A histidine on a short target helix, flanked by a methionine, an arginine and a tyrosine, lay at the centre of the site. The target was a putative methylated DNA-protein cysteine methyltransferase from Cyanophyceae, possibly a single domain of it, and the binder was a 69-residue minibinder. All structures and outcomes here were computed, and none was measured.

Target sequence: MTKSEAFARIKAQVLRIVTTIPESKITTYQSIGEHLAVMPRHVAYILSQLDDNAKMDVPWYRVVSGDGSLGVPKRDPNGDPQACLLEREGIAVVGNAVHPSLEAFFLPCHELGHGIPRQERRAATPARAVDAGARNACGVTDNGGR

Starting binder sequence: NNMTPKEQKRAFLSKPKKPVQDVLDNMFDLYEELLEKLDGGDFRKFEREYYKVFKPLTDLLNAIEKLME

Modelled complex:
Amino acid sequence: MTKSEAFARIKAQVLRIVTTIPESKITTYQSIGEHLAVMPRHVAYILSQLDDNAKMDVPWYRVVSGDGSLGVPKRDPNGDPQACLLEREGIAVVGNAVHPSLEAFFLPCHELGHGIPRQERRAATPARAVDAGARNACGVTDNGGR
Amino acid sequence: NNMTPKEQKRAFLSKPKKPVQDVLDNMFDLYEELLEKLDGGDFRKFEREYYKVFKPLTDLLNAIEKLME
Repeated sequence: MTKSEAFARIKAQVLRIVTTIPESKITTYQSIGEHLAVMPRHVAYILSQLDDNAKMDVPWYRVVSGDGSLGVPKRDPNGDPQACLLEREGIAVVGNAVHPSLEAFFLPCHELGHGIPRQERRAATPARAVDAGARNACGVTDNGGR
Repeated sequence: NNMTPKEQKRAFLSKPKKPVQDVLDNMFDLYEELLEKLDGGDFRKFEREYYKVFKPLTDLLNAIEKLME
């Protein structure tokens, strides 16, 4: 009964983000996952489980792996492969990866117009490395006398 | 029964597909709960074991779905 509450909530956020990816651009499972503080494999799982109606409405094919790879074969409900869908938008695919590179077409999640604020990833970050790279990310040094 | 052989195969394969999906959905919820509740050291131990199971289960689900095509 209460299973999938986290799944449903995160799915709604993922679909909201993916819908904002412009034609002829791509993002990655990792970029979405970093933004939502969600494991990239979970983002991929959510998108792999879309029903046919959602696959026709949501540009799931504009999300690839962090190395530009398309990964396992995927098709839309008409049977068109992901590579074909990308190529219709002017994104070349060679050797099951976007060509010439991911960077040629990539928009990171924070540059998309979804309106979802960046979420923090509490448990996956070593405390010392977080301090070196992210010490101004939240209110640790911005403690206003609460 | 009025189903074609292809419809019968898809119906048959839907039985094993659902338990695998249910496990993956439950694992997803567990992961998100423990990310919130465990300290970093304990969560990293859990996450290491979680990775060993999650991908093979998605591979199995993909194999079942391929058979249903």

On the binder's first helix, Phe28 sat against target Phe7, Ile10, His42 and Ile46, and Tyr31 against Met39 and His42. On its second, Tyr50 hydrogen-bonded to target His42, and Phe54 covered Arg41, His42 and Tyr45. Each step applied binder edits to the running best, initially this design.

## Step 1

For Tyr51Asp, the model expected binding to rise. The second-helix tyrosine had touched only target Met39. With the binder slightly repositioned, aspartate kept that contact and formed a salt bridge with target Arg41, a charge pairing that plausibly explained the gain. The edit was carried forward.

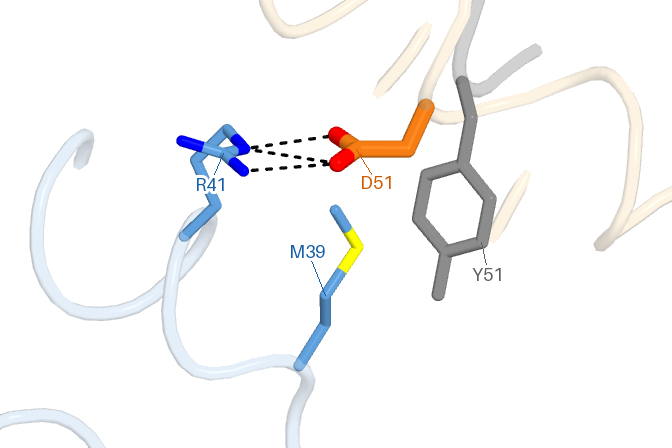
Tyr51Asp beside target Met39 and Arg41, with the old side chain gray, the new one orange and target residues blue. The close-ups each come from a single predicted structure, whose polar contacts are dashed; a bond that most other predictions lack is treated as absent in the text.

## Step 2

The predicted interaction between the target and the Asp25Glu variant was essentially unaffected. The longer first-helix side chain kept its hydrogen bond to target Tyr45 and lay against Phe7, but gave up a salt bridge to Lys3. These changes may have cancelled, and the running best stayed.

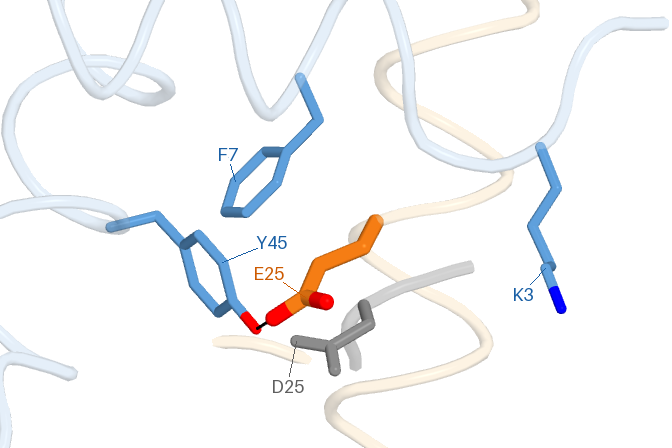
Asp25Glu with target Lys3, Phe7 and Tyr45.

## Step 3

Against the running best, Asp29Thr/Lys55Leu/Leu61Met lost heavily on predicted affinity. Thr29 touched target Lys3 but lacked the aspartate's hydrogen bond to Ser4. Leu55 still met target Arg41, Met61 remained peripheral, and binder Asp51 lost its packing against Met39 and Arg41. No edit could be blamed individually.

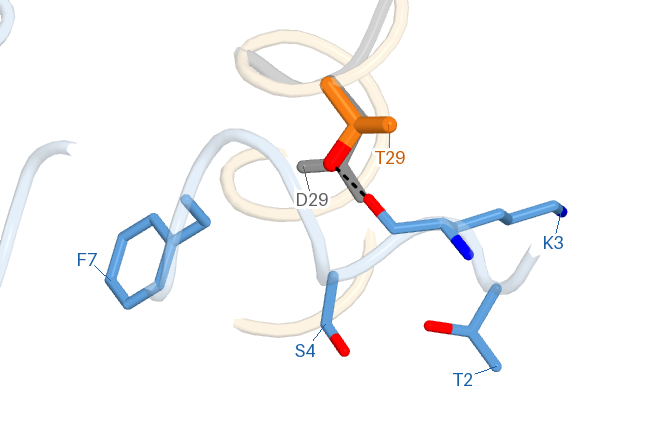
Asp29Thr with target Thr2, Lys3, Ser4 and Phe7.

## Step 4

Comparing Phe28Glu/Glu36Tyr/Tyr50Phe with the running best, predicted binding gave a large advantage to the running best. The binder docked differently, with Glu28 beside target Arg146, Tyr36 at Lys3 and Phe50 at Arg41. A carboxylate would suit the greasy pocket around target Phe7 poorly, although the accompanying edits may have mattered as much.

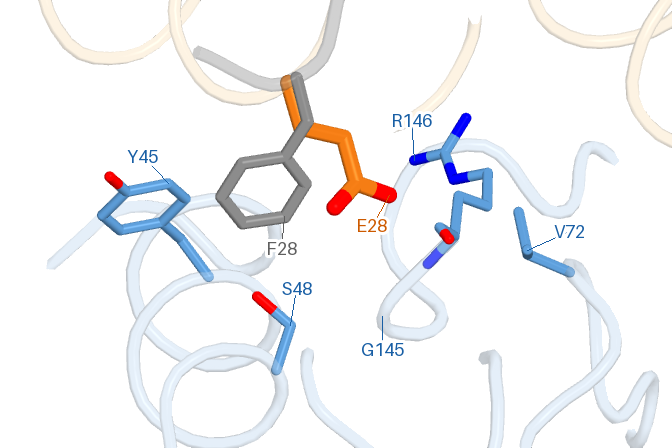
Phe28Glu with target Tyr45, Val72 and Arg146, the old binder overlaid on the new pose.

## Step 5

For Leu38Tyr/Gly40Tyr/Lys55Asp, the model expected binding to fall. Asp55 formed a salt bridge with target Arg41, but neither tyrosine found a lasting partner, and the backbone hydrogen bond from binder position 38 to target Ala124 disappeared. The new charge pair apparently did not offset the other changes.

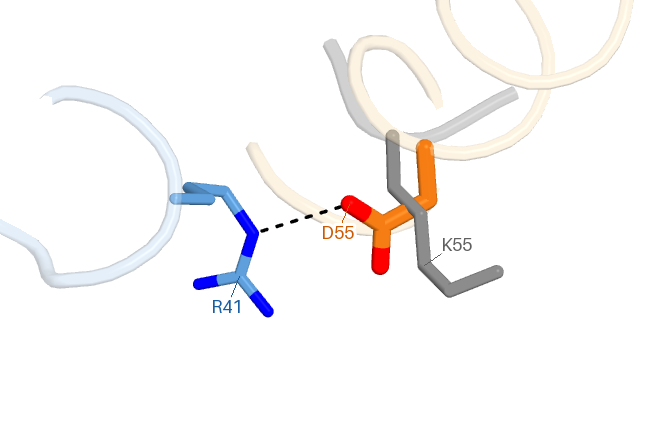
Lys55Asp with target Arg41.

## Step 6

The predicted interaction between the target and the Asp29Gln/Tyr31Trp/Phe54Gly variant suffered severely, and the binder could not be placed reliably. Asp29 had bonded to target Ser4, while both rings had bordered His42. Glycine removes a ring's surface and weakens helices, making it a plausible but unproven cause.

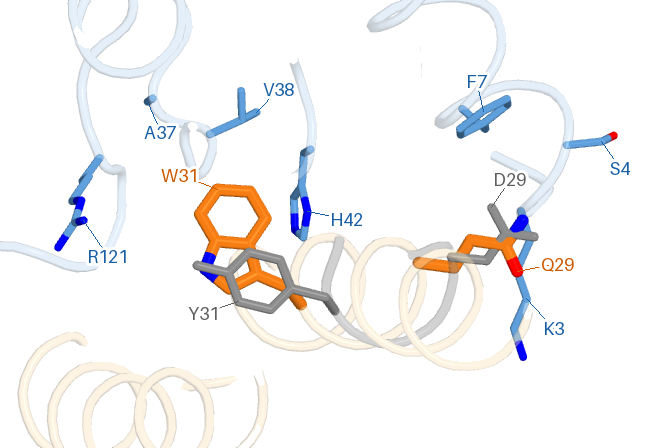
Tyr31Trp and Asp29Gln with target Lys3, Ser4, Val38 and His42.

## Step 7

Against the running best, Tyr50Phe lost heavily on predicted affinity, and its placement was uncertain. Tyr50 had rested against target Met39 and hydrogen-bonded to His42. Only the hydroxyl was removed, suggesting that a ring here needed its polar tip. This edit alone could have accounted for the loss in step 4.

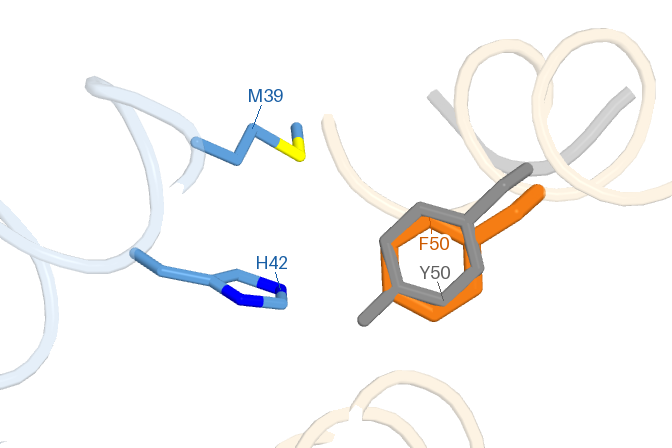
Tyr50Phe with target Met39 and His42, the variant overlaid on the earlier pose.

## Step 8

Comparing Lys37Glu/Arg44Lys/Tyr50Val with the running best, predicted binding was a tie, and nothing was carried forward. Val50 touched target Met39 without bonding to His42, Lys44 gained a salt bridge to target Glu34, and Glu37 had no stable partner. The bond from position 50 was therefore dispensable in this background, perhaps because the new salt bridge compensated or the smaller valine let the binder resettle.

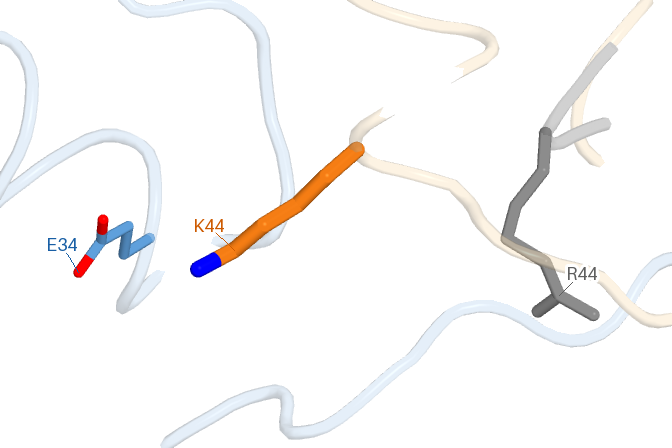
Arg44Lys with target Glu34, the old binder overlaid on the new pose.

## Step 9

For Tyr31Arg/Glu36Arg/Phe54Tyr, the model expected binding to fall sharply and found no dependable arrangement. The edits removed a ring from target Met39 and His42, added a hydroxyl to the ring over Tyr45, and brought positive charge toward an arginine-rich surface. Any of these could have contributed.

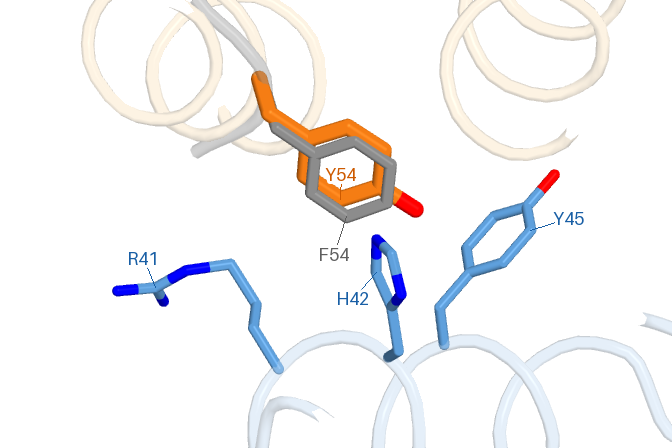
Phe54Tyr with target Arg41, His42 and Tyr45, the variant overlaid on the earlier pose.

## Step 10

The predicted interaction between the target and the Asp25Glu/Asn26His/Asp51Tyr variant benefited. Glu25 lay against target Phe7 and Tyr45, hydrogen-bonding to the latter and, through a backbone contact, to Ser4. Where asparagine had only grazed target Met1, His26 bonded to the backbone of Thr2. The restored Tyr51 replaced the Arg41 salt bridge with a hydrogen bond. A firmer hold on the target's amino terminus probably helped, and all three edits were carried forward.

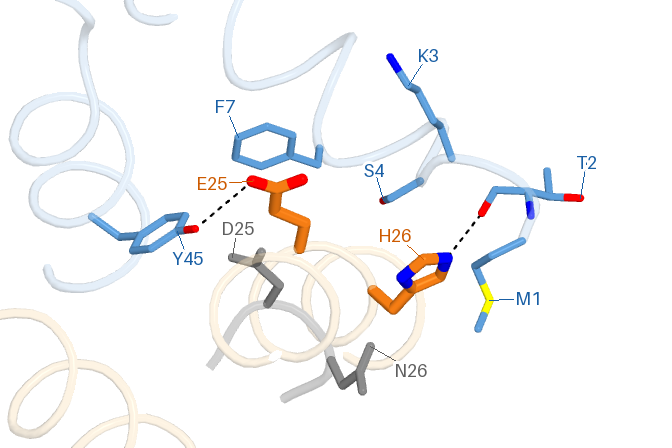
Asp25Glu and Asn26His with target Thr2, Ser4, Phe7 and Tyr45.

## Step 11

Against the new running best, Asp22Ser/Leu35Glu/Tyr51Asp tied on predicted affinity and was not kept. Glu35 left target Ala37 for backbone hydrogen bonds with Arg122 and Ala123, and Asp51 recovered its Arg41 salt bridge. Position 22 remained off the interface. Binder Glu25 lost target Tyr45, possibly offsetting the gains.

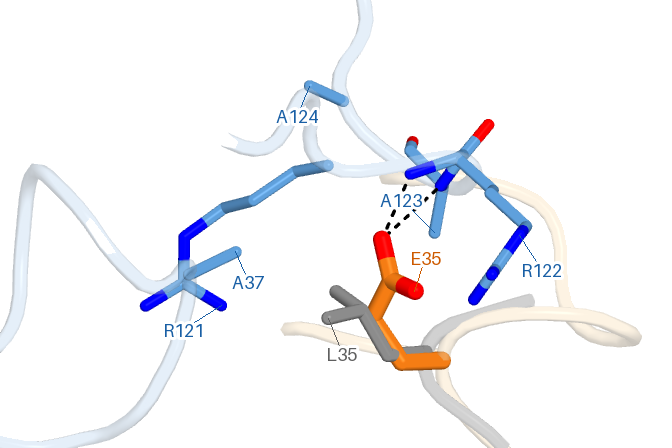
Leu35Glu with target Ala37, Arg121, Arg122 and Ala123.

## Step 12

Comparing Glu25Leu/Lys37Met/Phe54Trp with the running best, predicted binding strongly favored the running best, and the variant's position was unresolved. Leucine could not reproduce the glutamate's hydrogen bond to target Tyr45, and tryptophan may have crowded the space beside His42. Lys37 had made no lasting contact.

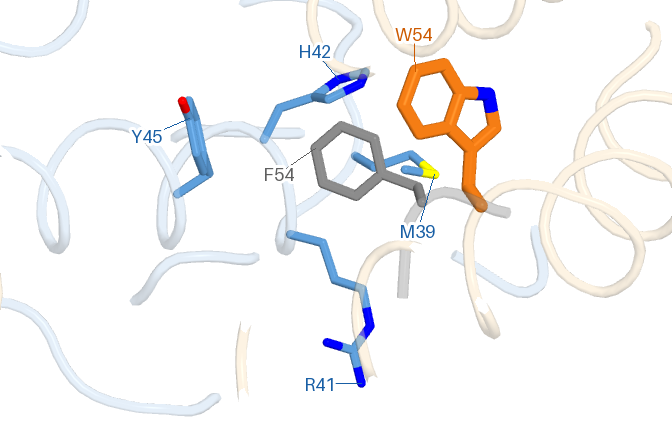
Phe54Trp with target Met39, Arg41, His42 and Tyr45, the variant overlaid on the earlier pose.

## Step 13

For Leu35Glu/Lys37Arg/Asn62Arg, the model expected binding to fall. Glu35 formed a salt bridge with target Arg121, Arg37 brushed Arg122, and Arg62 reached Val72. The binder moved, however, and its Glu25 lost the bonds to target Ser4 and Tyr45, which may have outweighed these peripheral additions.

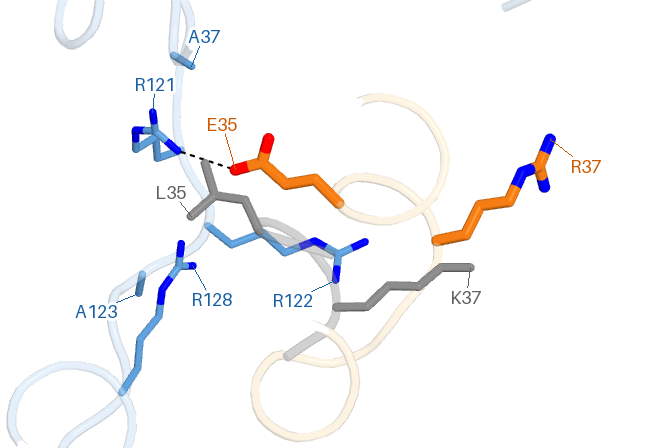
Leu35Glu and Lys37Arg with target Ala37, Arg121 and Arg122.

## Step 14

The predicted interaction between the target and the Leu35Glu/Asn62Arg/Lys66Arg variant suffered greatly. Glu35 only skimmed target Arg121 and Arg122, Arg62 again met Val72, and Arg66 stayed clear of the interface. Binder Glu25 lost the same bonds, this time with no Arg121 salt bridge in exchange.

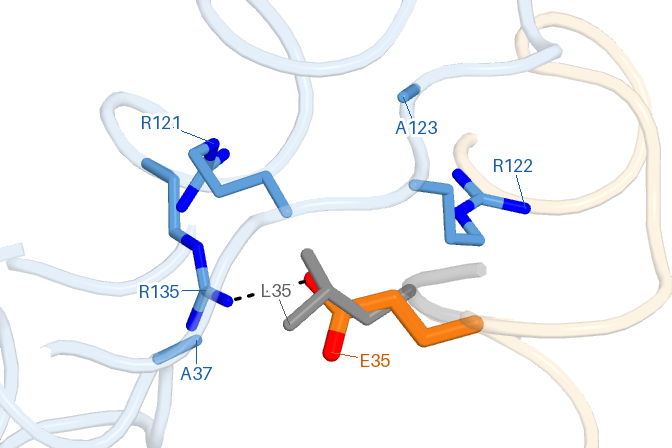
Leu35Glu with target Ala37, Arg121 and Arg122.

## Step 15

Against the running best, Asn62Arg alone lost heavily on predicted affinity, leaving no trustworthy placement. The second-helix asparagine had made no persistent contact with the target, so the contacts did not explain this result.

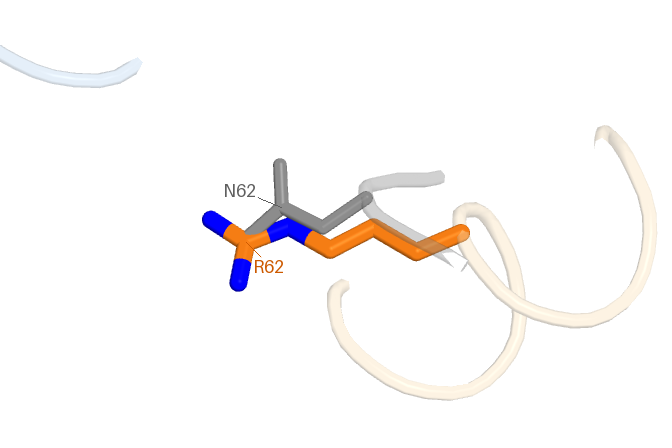
Asn62Arg, with no target residue close enough to be drawn.

## Step 16

Comparing Leu35Glu alone with the running best, predicted binding gave a large advantage to the running best. Glutamate traded the nonpolar contact with target Ala37 for a salt bridge to Arg121, while binder Glu25 again separated from target Ser4 and Tyr45. The exposed ion pair may have drawn the helix out of position, a cost that the companion edits in steps 11 and 13 apparently offset or softened.

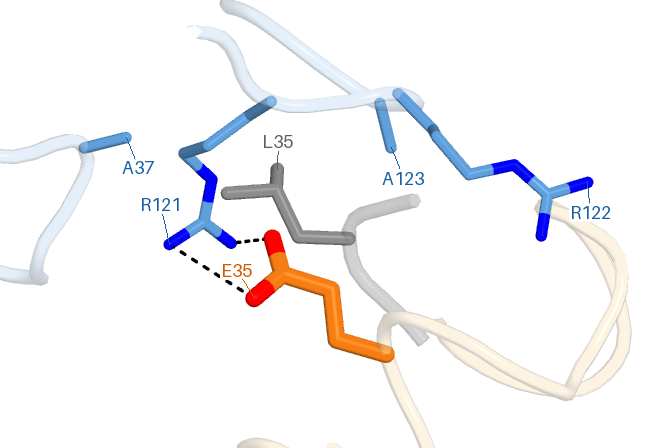
Leu35Glu with target Ala37, Arg121, Arg122 and Ala123.

## Step 17

For Leu24Phe/Leu35Met/Tyr51His, the model expected binding to fall. Each replacement kept its predecessor's target partner: Tyr45 for Phe24, Ala37 for Met35 and Arg41 for His51. The cost may have lain elsewhere, since binder Glu25 lost target Tyr45 and His26 lost its bond to Thr2.

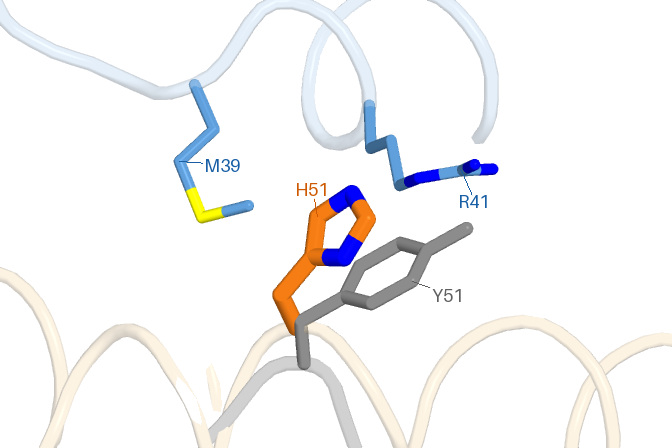
Tyr51His with target Met39 and Arg41, the old binder overlaid on the new pose.

## Step 18

The predicted interaction between the target and the Glu32Tyr/Leu35Met/Glu36Ala variant was about unchanged, so the running best stayed. Tyr32 gave up a salt bridge to target Arg9 but nestled against Ile10 and Val38 and hydrogen-bonded to His42 and the Met39 backbone. Met35 moved to target Arg121, and Ala36 remained marginal. Binder Glu25 again lost target Tyr45, perhaps balancing the gains.

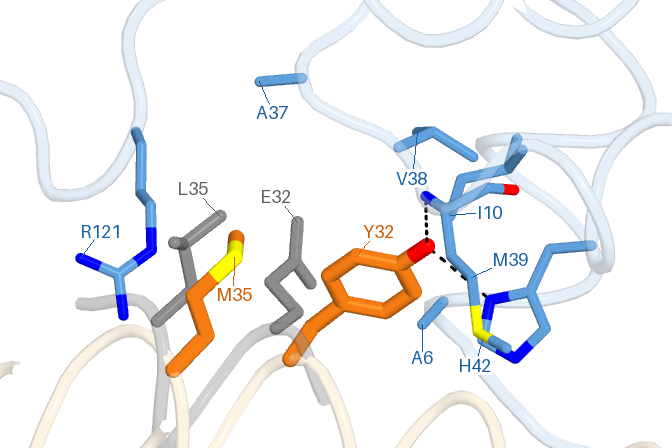
Glu32Tyr and Leu35Met with target Ile10, Val38, Met39, His42 and Arg121.

## Overall best and target preferences

The overall best came from step 10. Because position 51 had reverted, it differed from the start only by Asp25Glu/Asn26His, yet it was predicted to bind far better, with a confidently modelled interface.

Final binder sequence: NNMTPKEQKRAFLSKPKKPVQDVLEHMFDLYEELLEKLDGGDFRKFEREYYKVFKPLTDLLNAIEKLME

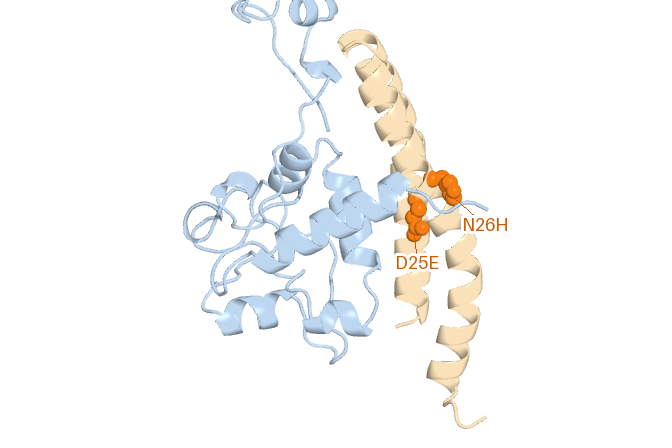
The final complex, with the target pale blue, the binder pale orange and side chains differing from the start as orange spheres.

The predictions favored an aromatic cluster around target His42: binder Phe28 in the Phe7/Ile10/Ile46 pocket, Tyr31 and Tyr50 beside Met39, and Phe54 over Arg41 and Tyr45. Variants replacing Phe28, Tyr31 or Phe54 all fared far worse, though always with other edits present. At position 50, phenylalanine was disfavored, while valine was tolerated in combination.

Around this core, the predictions favored hydrogen-bonding side chains, with Glu25 at target Tyr45 and His26 and Asp29 along the target's amino terminus. Position 51 accommodated aspartate or tyrosine facing target Arg41, and position 35 suited leucine against Ala37. The changes to avoid were arginine at 62, glutamate at 35 on its own, and peripheral salt bridges gained at the expense of established hydrogen bonds.